The binder covers a largely hydrophobic surface of helices, strands and loops on an SGNH hydrolase-type esterase domain-containing protein from Araneus ventricosus.

Target: MKVLVLGDFMIKYLSELLSQSEIEVRSFPGIRMEGLTNRLTSLSLNSYDIILIHVGTNNSTEDLSGIVQNFDCLFDTILALNPKFKVLISGVIPQLPNRFRHDFGVNDTFWLEHNKKIEVINSELKKLSVSRGYIFFKAEFWMLERMFW

Starting design, a 90-residue minibinder: MSEEEREFIRFLRKMGINFDSPEELRRYLKENHSPEEVREAIEAVETLIDMFSVLLDLTSGSESISARLEYYINQLKFFRDFLKEVLAEM

Predicted starting complex, target first:
Amino acid sequence: MKVLVLGDFMIKYLSELLSQSEIEVRSFPGIRMEGLTNRLTSLSLNSYDIILIHVGTNNSTEDLSGIVQNFDCLFDTILALNPKFKVLISGVIPQLPNRFRHDFGVNDTFWLEHNKKIEVINSELKKLSVSRGYIFFKAEFWMLERMFW
Amino acid sequence: MSEEEREFIRFLRKMGINFDSPEELRRYLKENHSPEEVREAIEAVETLIDMFSVLLDLTSGSESISARLEYYINQLKFFRDFLKEVLAEM
């Protein structure tokens, strides 16, 4: 039984807990959905039984219909590469303003609207995941980063 | 500090949460964070518990994975309960 955990930089916070000989964690800081889809085709996925994916934050400013198409393409690729995968999907996290930028706090309306869009993205991602028989989790990890990481 | 508390602190360090004791962590949370922020952290930990519990169910055929996941789930439940105690004091 082997588990593959893939995602953008947020997966690194789970690496110490999850990484072992039977669970592989691969974090690709800044990766977008299409980049991860391409990475999947170059990985030897036949040796894994379970895949957990956390990606999409770096696509969140794109057009919603394009984001949904990218998720759909990613899921088609997973199915084509290993139709017997058990698939876990972690949702896109809300983004916070970078408090170290000179414009911290100036664009609060932008971040409120951006986070509302992320709620819509996650609603669509959950629907797609459930339609494929995948397990979906809301990713609330951003608060742990703000408080501890 | 009890052995249970030492294990909890070691577990938190694996998560990148670096404190020397539960009392230091309790003080940090009360002095630096709001009840709303602590509540959101509880939700984050509950999501981790749920995710690890699903992984445990899916990996029940592997004793080595299952044993580690069970241990981490128990430590995450301790952490959730600790945060709930802190919230109640705020």

All structures and binding changes here are computed, and none is confirmed by measurement. Each variant mutates the binder and is compared with the baseline, the best design so far. Mutations carry forward only where stated.

## Variant 1

The binder's Phe11 (helix 1) touches target Leu17, and its Phe52 (helix 3) touches Leu17 and Leu18. What follows from phenylalanine 11 to lysine and phenylalanine 52 to proline?

Prediction: Binding is weaker. Lys11 only grazes the target and Pro52 loses contact. Lost hydrophobic cover is a likely cause, and proline may also distort the helix.

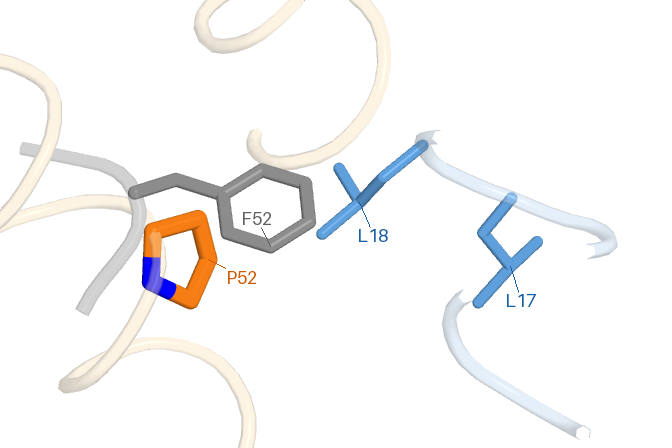
Phenylalanine 52 to proline beside Leu17 and Leu18, with the old side chain gray, the new orange and target residues blue. Throughout, dashed lines are the polar contacts of just the one model drawn; the text counts only contacts that most of the models share.

## Variant 2

Binder Met51 (helix 3) lies against target Leu52 and Phe137, while Arg68 (helix 4) hydrogen-bonds to target Gln20. How do methionine 51 to threonine and arginine 68 to lysine fare?

Prediction: The modelled interface deteriorates. Thr51 no longer reaches Leu52, and Lys68 touches Gln20 without the hydrogen bond. Either shortening could be responsible.

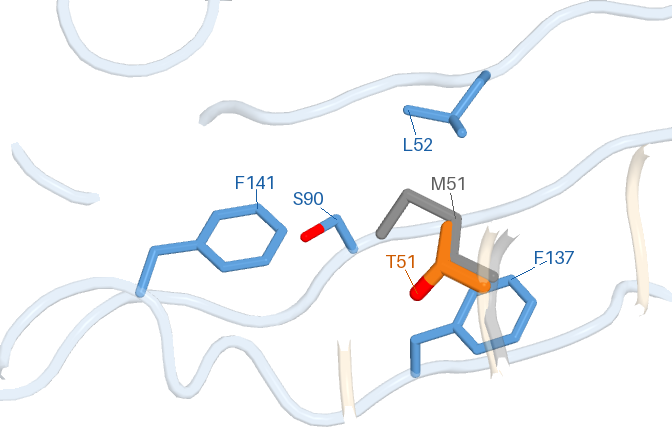
Methionine 51 to threonine near target Leu52 and Phe137.

## Variant 3

Binder Tyr72 (helix 4) rests on target Leu17. What does tyrosine 72 to valine do?

Prediction: The mutation is advantageous and enters the baseline. Val72 still touches Leu17, while binder Leu55 shifts from target Leu88 to Val3 and Ile50. A smaller side chain may let the helices settle differently.

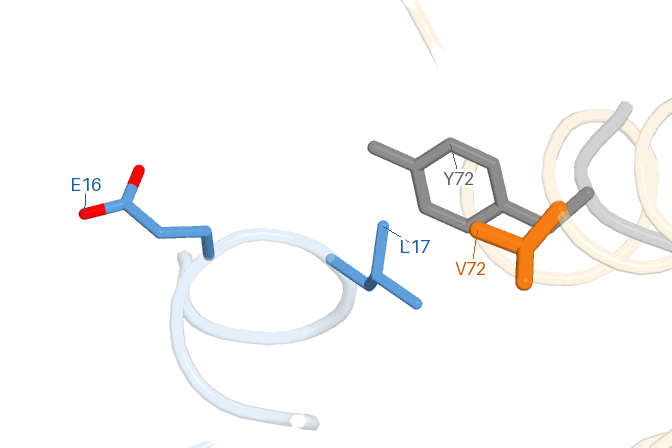
Tyrosine 72 to valine near target Glu16 and Leu17.

## Variant 4

On binder helix 3, Ala41 touches target Met147 and Asp50 grazes Phe137. What about alanine 41 to tryptophan with aspartate 50 to leucine?

Prediction: The pair is tolerated. Trp41 keeps Met147 and Leu50 meets Phe137, but hydrogen bonds to target Met147 and Trp149 disappear, perhaps cancelling any gain.

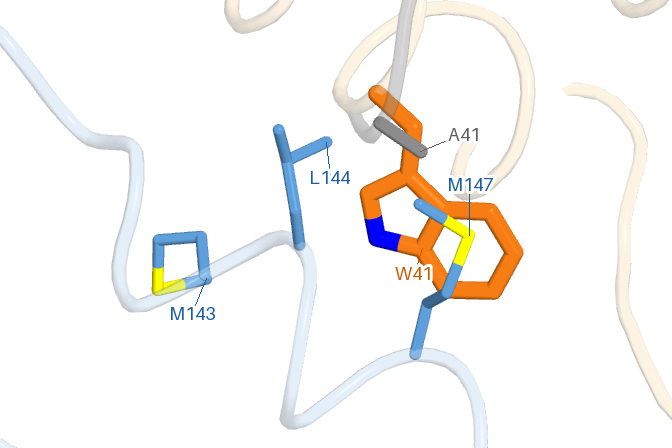
Alanine 41 to tryptophan near target Met143, Leu144 and Met147.

## Variant 5

Binder Tyr28 and Leu29 (helix 2) contact target Phe148, and Tyr28 hydrogen-bonds to the Met147 backbone. How do tyrosine 28 to aspartate and leucine 29 to isoleucine compare?

Prediction: The variant ranks about level. Ile29 holds Phe148 while Asp28 loses contact, suggesting that the tyrosine is dispensable.

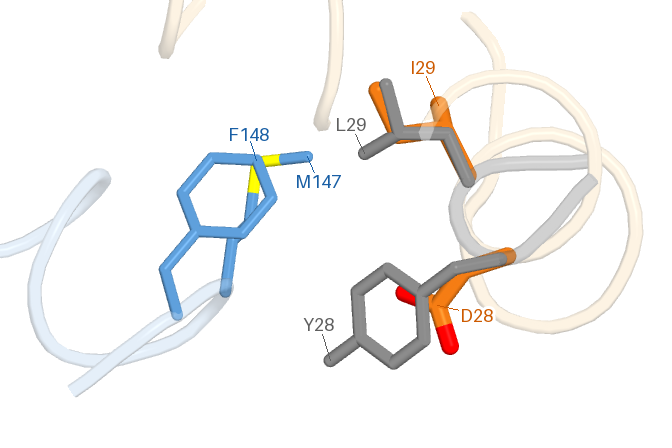
Tyrosine 28 to aspartate and leucine 29 to isoleucine near target Met147 and Phe148.

## Variant 6

Binder Glu43 (helix 3) sits near the like-charged target Glu140. Does glutamate 43 to asparagine matter?

Prediction: The effect is neutral. Asn43 removes the charge and only brushes Glu140, so the repulsion probably costs little.

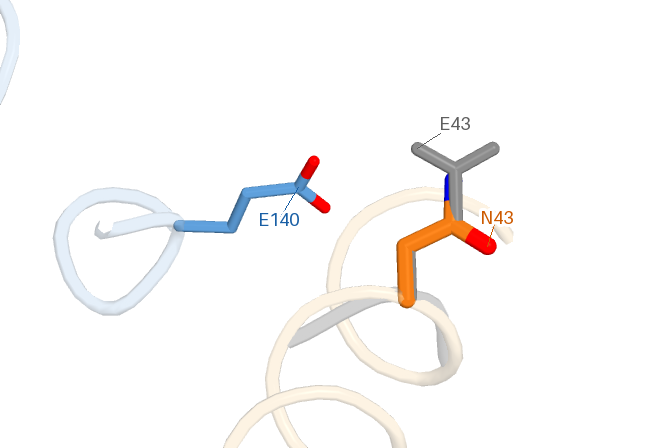
Glutamate 43 to asparagine beside target Glu140.

## Variant 7

The binder's loop residue Ile17 touches target Phe148, as does Tyr28, which also bonds to the Met147 backbone. What comes of isoleucine 17 to threonine and tyrosine 28 to phenylalanine?

Prediction: Binding is essentially unchanged. Thr17 moves to target Trp149 and Phe28 makes only glancing contact. Binder His33 takes over the Met147 hydrogen bond, which may compensate.

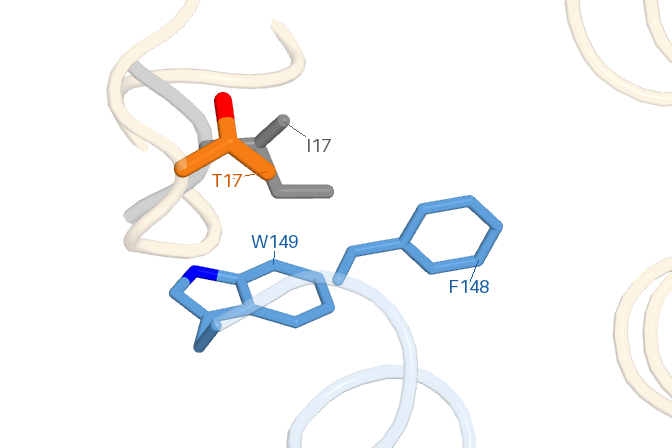
Isoleucine 17 to threonine near target Phe148 and Trp149.

## Variant 8

Binder Leu58 (helix 3) contacts target Lys86. What does leucine 58 to methionine bring?

Prediction: The mutation is tolerated. Met58 also reaches target Ile50, Leu88 and Ile135, yet this wider contact brings no clear gain.

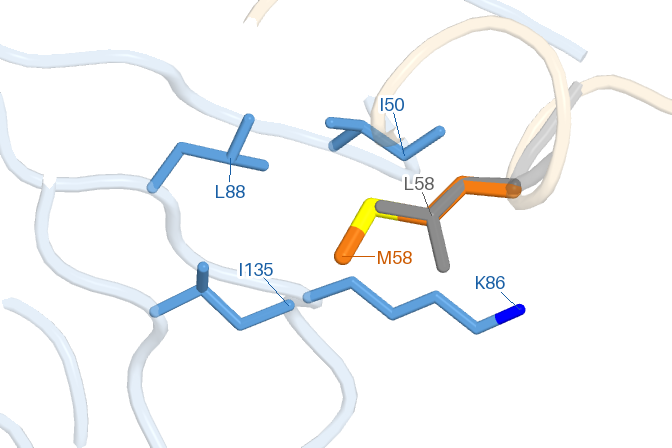
Leucine 58 to methionine among target Ile50, Lys86, Leu88 and Ile135.

## Variant 9

Binder Leu29 leans on target Phe148. How does leucine 29 to phenylalanine rank?

Prediction: It ranks about the same. Phe29 adds target Met147, but contacts elsewhere are lost. The position seems to accept various hydrophobic shapes.

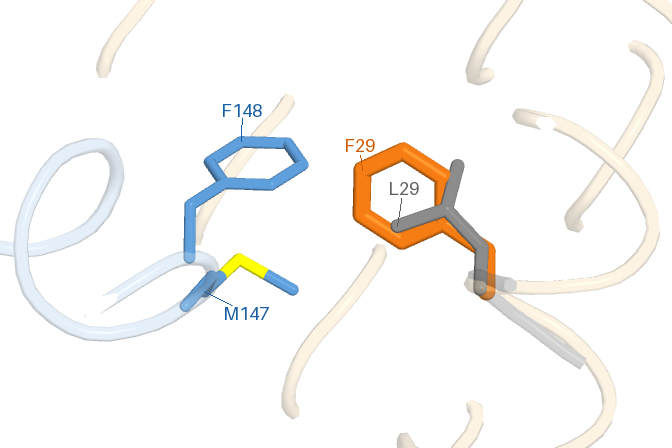
Leucine 29 to phenylalanine near target Met147 and Phe148.

## Variant 10

Neither Glu70 nor Leu76, on binder helix 4, steadily touches the target. What happens with glutamate 70 to asparagine and leucine 76 to phenylalanine?

Prediction: The modelled interface improves, and both mutations join the baseline. Phe76 reaches target Leu17, while Asn70 stays out of contact. The added hydrophobic packing is a plausible cause, though neither mutation is tested alone.

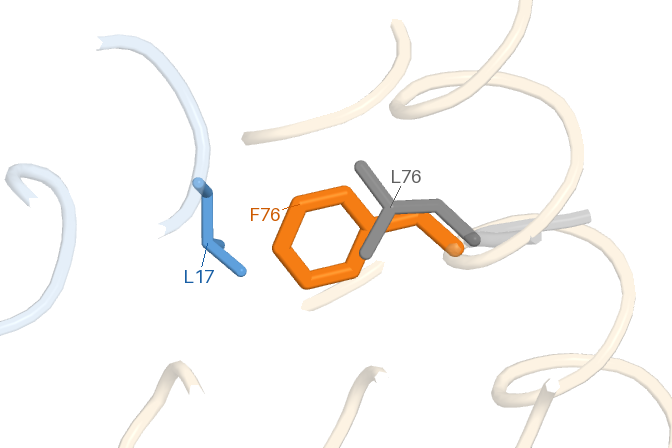
Leucine 76 to phenylalanine beside target Leu17.

## Variant 11

Binder Leu25 (helix 2) touches target Phe148, and Ala41 touches Met147. What is the effect of leucine 25 to phenylalanine and alanine 41 to leucine?

Prediction: The effect is neutral. Phe25 keeps Phe148, and Leu41 spreads to target Met143, Leu144 and Phe148. Binder Met15 and Phe19 lose packing, possibly offsetting this.

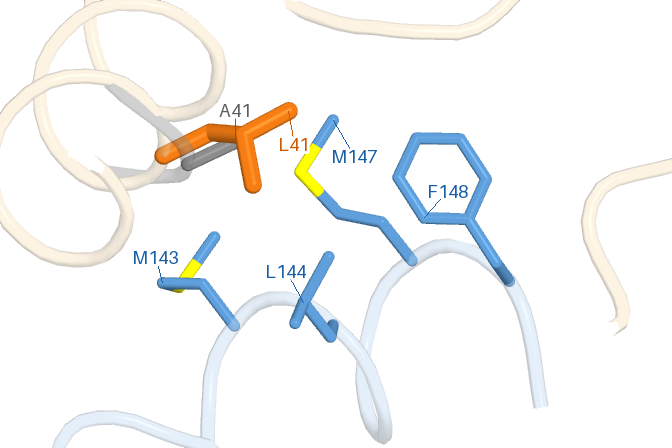
Alanine 41 to leucine among target Met143, Leu144, Met147 and Phe148.

## Variant 12

Binder Leu25 meets target Phe148, and the loop residue His33 meets Met147. Where do leucine 25 to serine and histidine 33 to leucine lead?

Prediction: The pair is damaging. Ser25 loses contact, and Leu33 trades Met147 for target Arg146. Uncovering these hydrophobic residues may explain the decline.

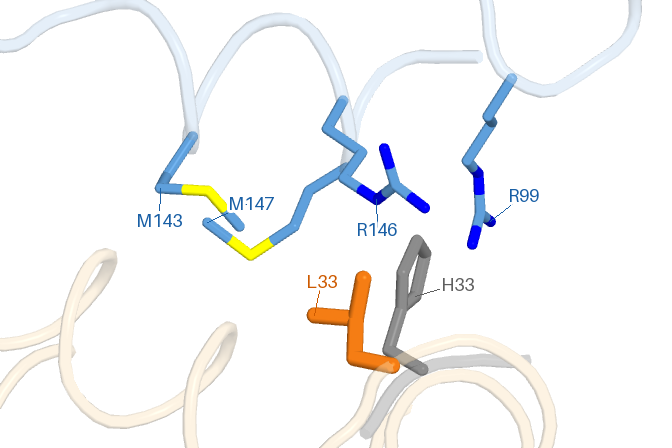
Histidine 33 to leucine near target Met143, Arg146 and Met147.

## Variant 13

Binder Met15 (helix 1) touches target Tyr13, Leu17 and Trp149, with a backbone hydrogen bond to the last. Leu48 (helix 3) touches target Phe141. How do methionine 15 to glutamine and leucine 48 to phenylalanine perform?

Prediction: The variant ranks worse. Gln15 keeps only Leu17, while Phe48 adds target Leu144. Polar glutamine may suit this patch poorly, or the new ring may crowd the interface.

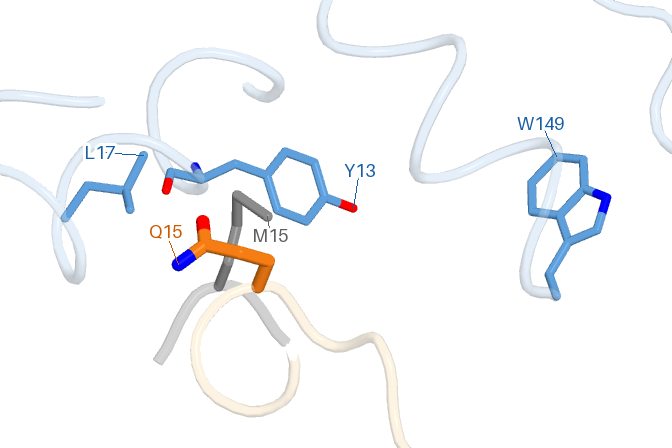
Methionine 15 to glutamine near target Tyr13, Leu17 and Trp149.

## Variant 14

On binder helix 3, Val38 grazes target Met147, and Leu55 nestles against Val3, Ile50 and Leu88. What results from valine 38 to aspartate and leucine 55 to phenylalanine?

Prediction: The effect is negative. Asp38 makes no lasting contact and Phe55 retains only Val3. The ring may fit badly, or the new charge may unsettle the binder.

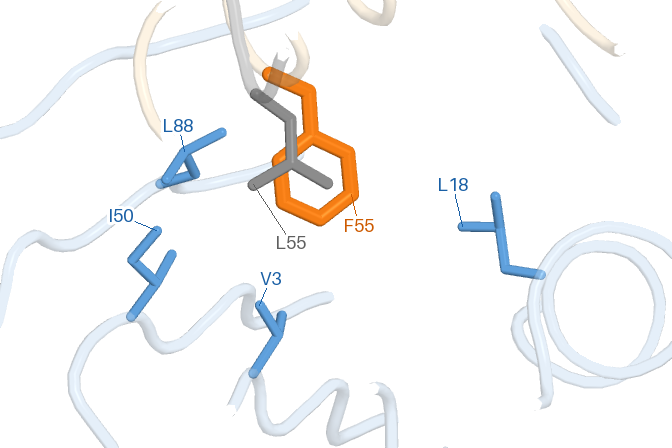
Leucine 55 to phenylalanine near target Val3, Ile50 and Leu88.

## Variant 15

Binder Leu58 rests against target Lys86. What does leucine 58 to tryptophan change?

Prediction: Binding stays about level. Trp58 extends to target Ile50, Val87, Leu88 and Ile135. As with methionine, there seems to be room for bulk but little reward for it alone.

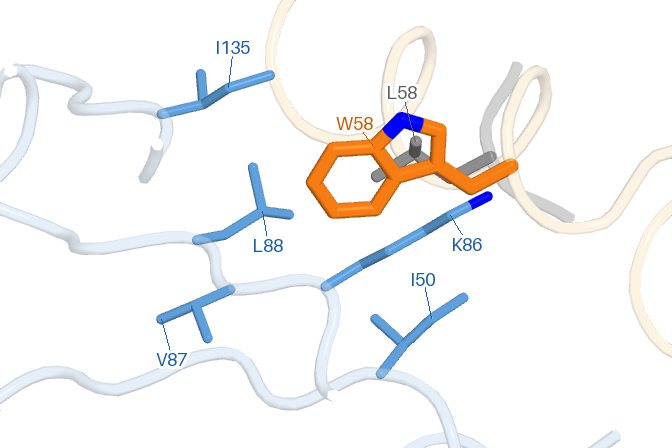
Leucine 58 to tryptophan among target Ile50, Lys86, Val87, Leu88 and Ile135.

## Variant 16

Binder Thr59 (helix 3) touches target Met1. How does threonine 59 to alanine fare?

Prediction: It is tolerated. Ala59 only skims target Met1 and Ile50, but binder Ser62 picks up Met1, perhaps filling in.

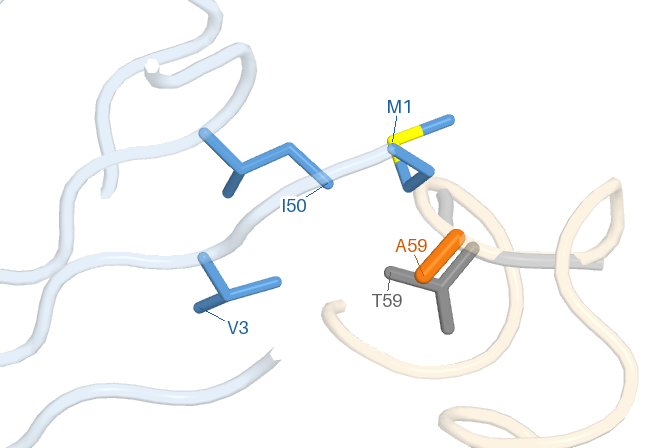
Threonine 59 to alanine near target Met1, Val3 and Ile50.

## Variant 17

Binder His33 contacts target Met147, and Leu58 contacts Lys86. What do histidine 33 to tyrosine and leucine 58 to tryptophan do together?

Prediction: Binding is stronger, and both mutations are kept. Tyr33 stays on Met147, now joined by binder Leu29, and Trp58 again spreads over the target's strands. Since Trp58 alone is neutral, the gain probably comes from Tyr33 or from the combination.

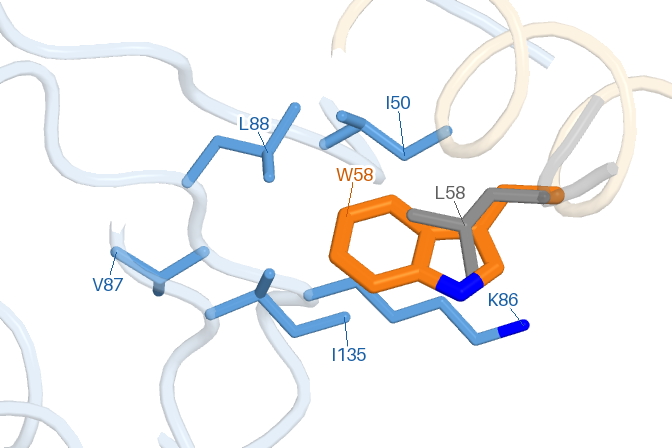
Leucine 58 to tryptophan among target Ile50, Lys86, Val87, Leu88 and Ile135.

## The resulting design

Variant 17 is the best overall, carrying Tyr33, Trp58, Asn70, Val72 and Phe76. It ranks far better than the start, and its interface is predicted with confidence.

Final design: MSEEEREFIRFLRKMGINFDSPEELRRYLKENYSPEEVREAIEAVETLIDMFSVLLDWTSGSESISARLNYVINQFKFFRDFLKEVLAEM

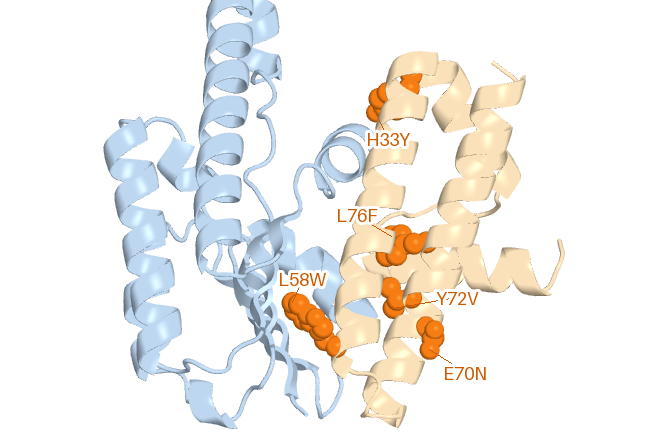
The final complex, target pale blue and binder pale orange, with side chains that differ from the start as orange spheres.

## What this target wants

The predictions favor hydrophobic cover of three patches. Around target Leu17 and Leu18, they favor the binder's Phe11, Met15, Phe52 and Phe76, with compact valine over tyrosine at 72. Around target Met147 and Phe148, they favor nonpolar side chains at binder positions 25 and 29, and tyrosine at 33, tested only alongside Trp58. On the target's strands, they favor Met51 against Leu52 and Phe137, and Leu55 against Leu88, with room for tryptophan at 58.

Among polar contacts, binder Arg68 hydrogen-bonds to the target backbone from Leu17 to Ser19 and appears worth keeping. Binder positions 28, 41, 43 and 59 are more forgiving.

The predictions disfavor polar replacements at binder positions 11, 15, 25 and 51, aspartate at 38, proline at 52 and phenylalanine at 48 or 55. Each is tested only in a pair, so the blame is uncertain. Added bulk and wider contact do not by themselves ensure stronger predicted binding.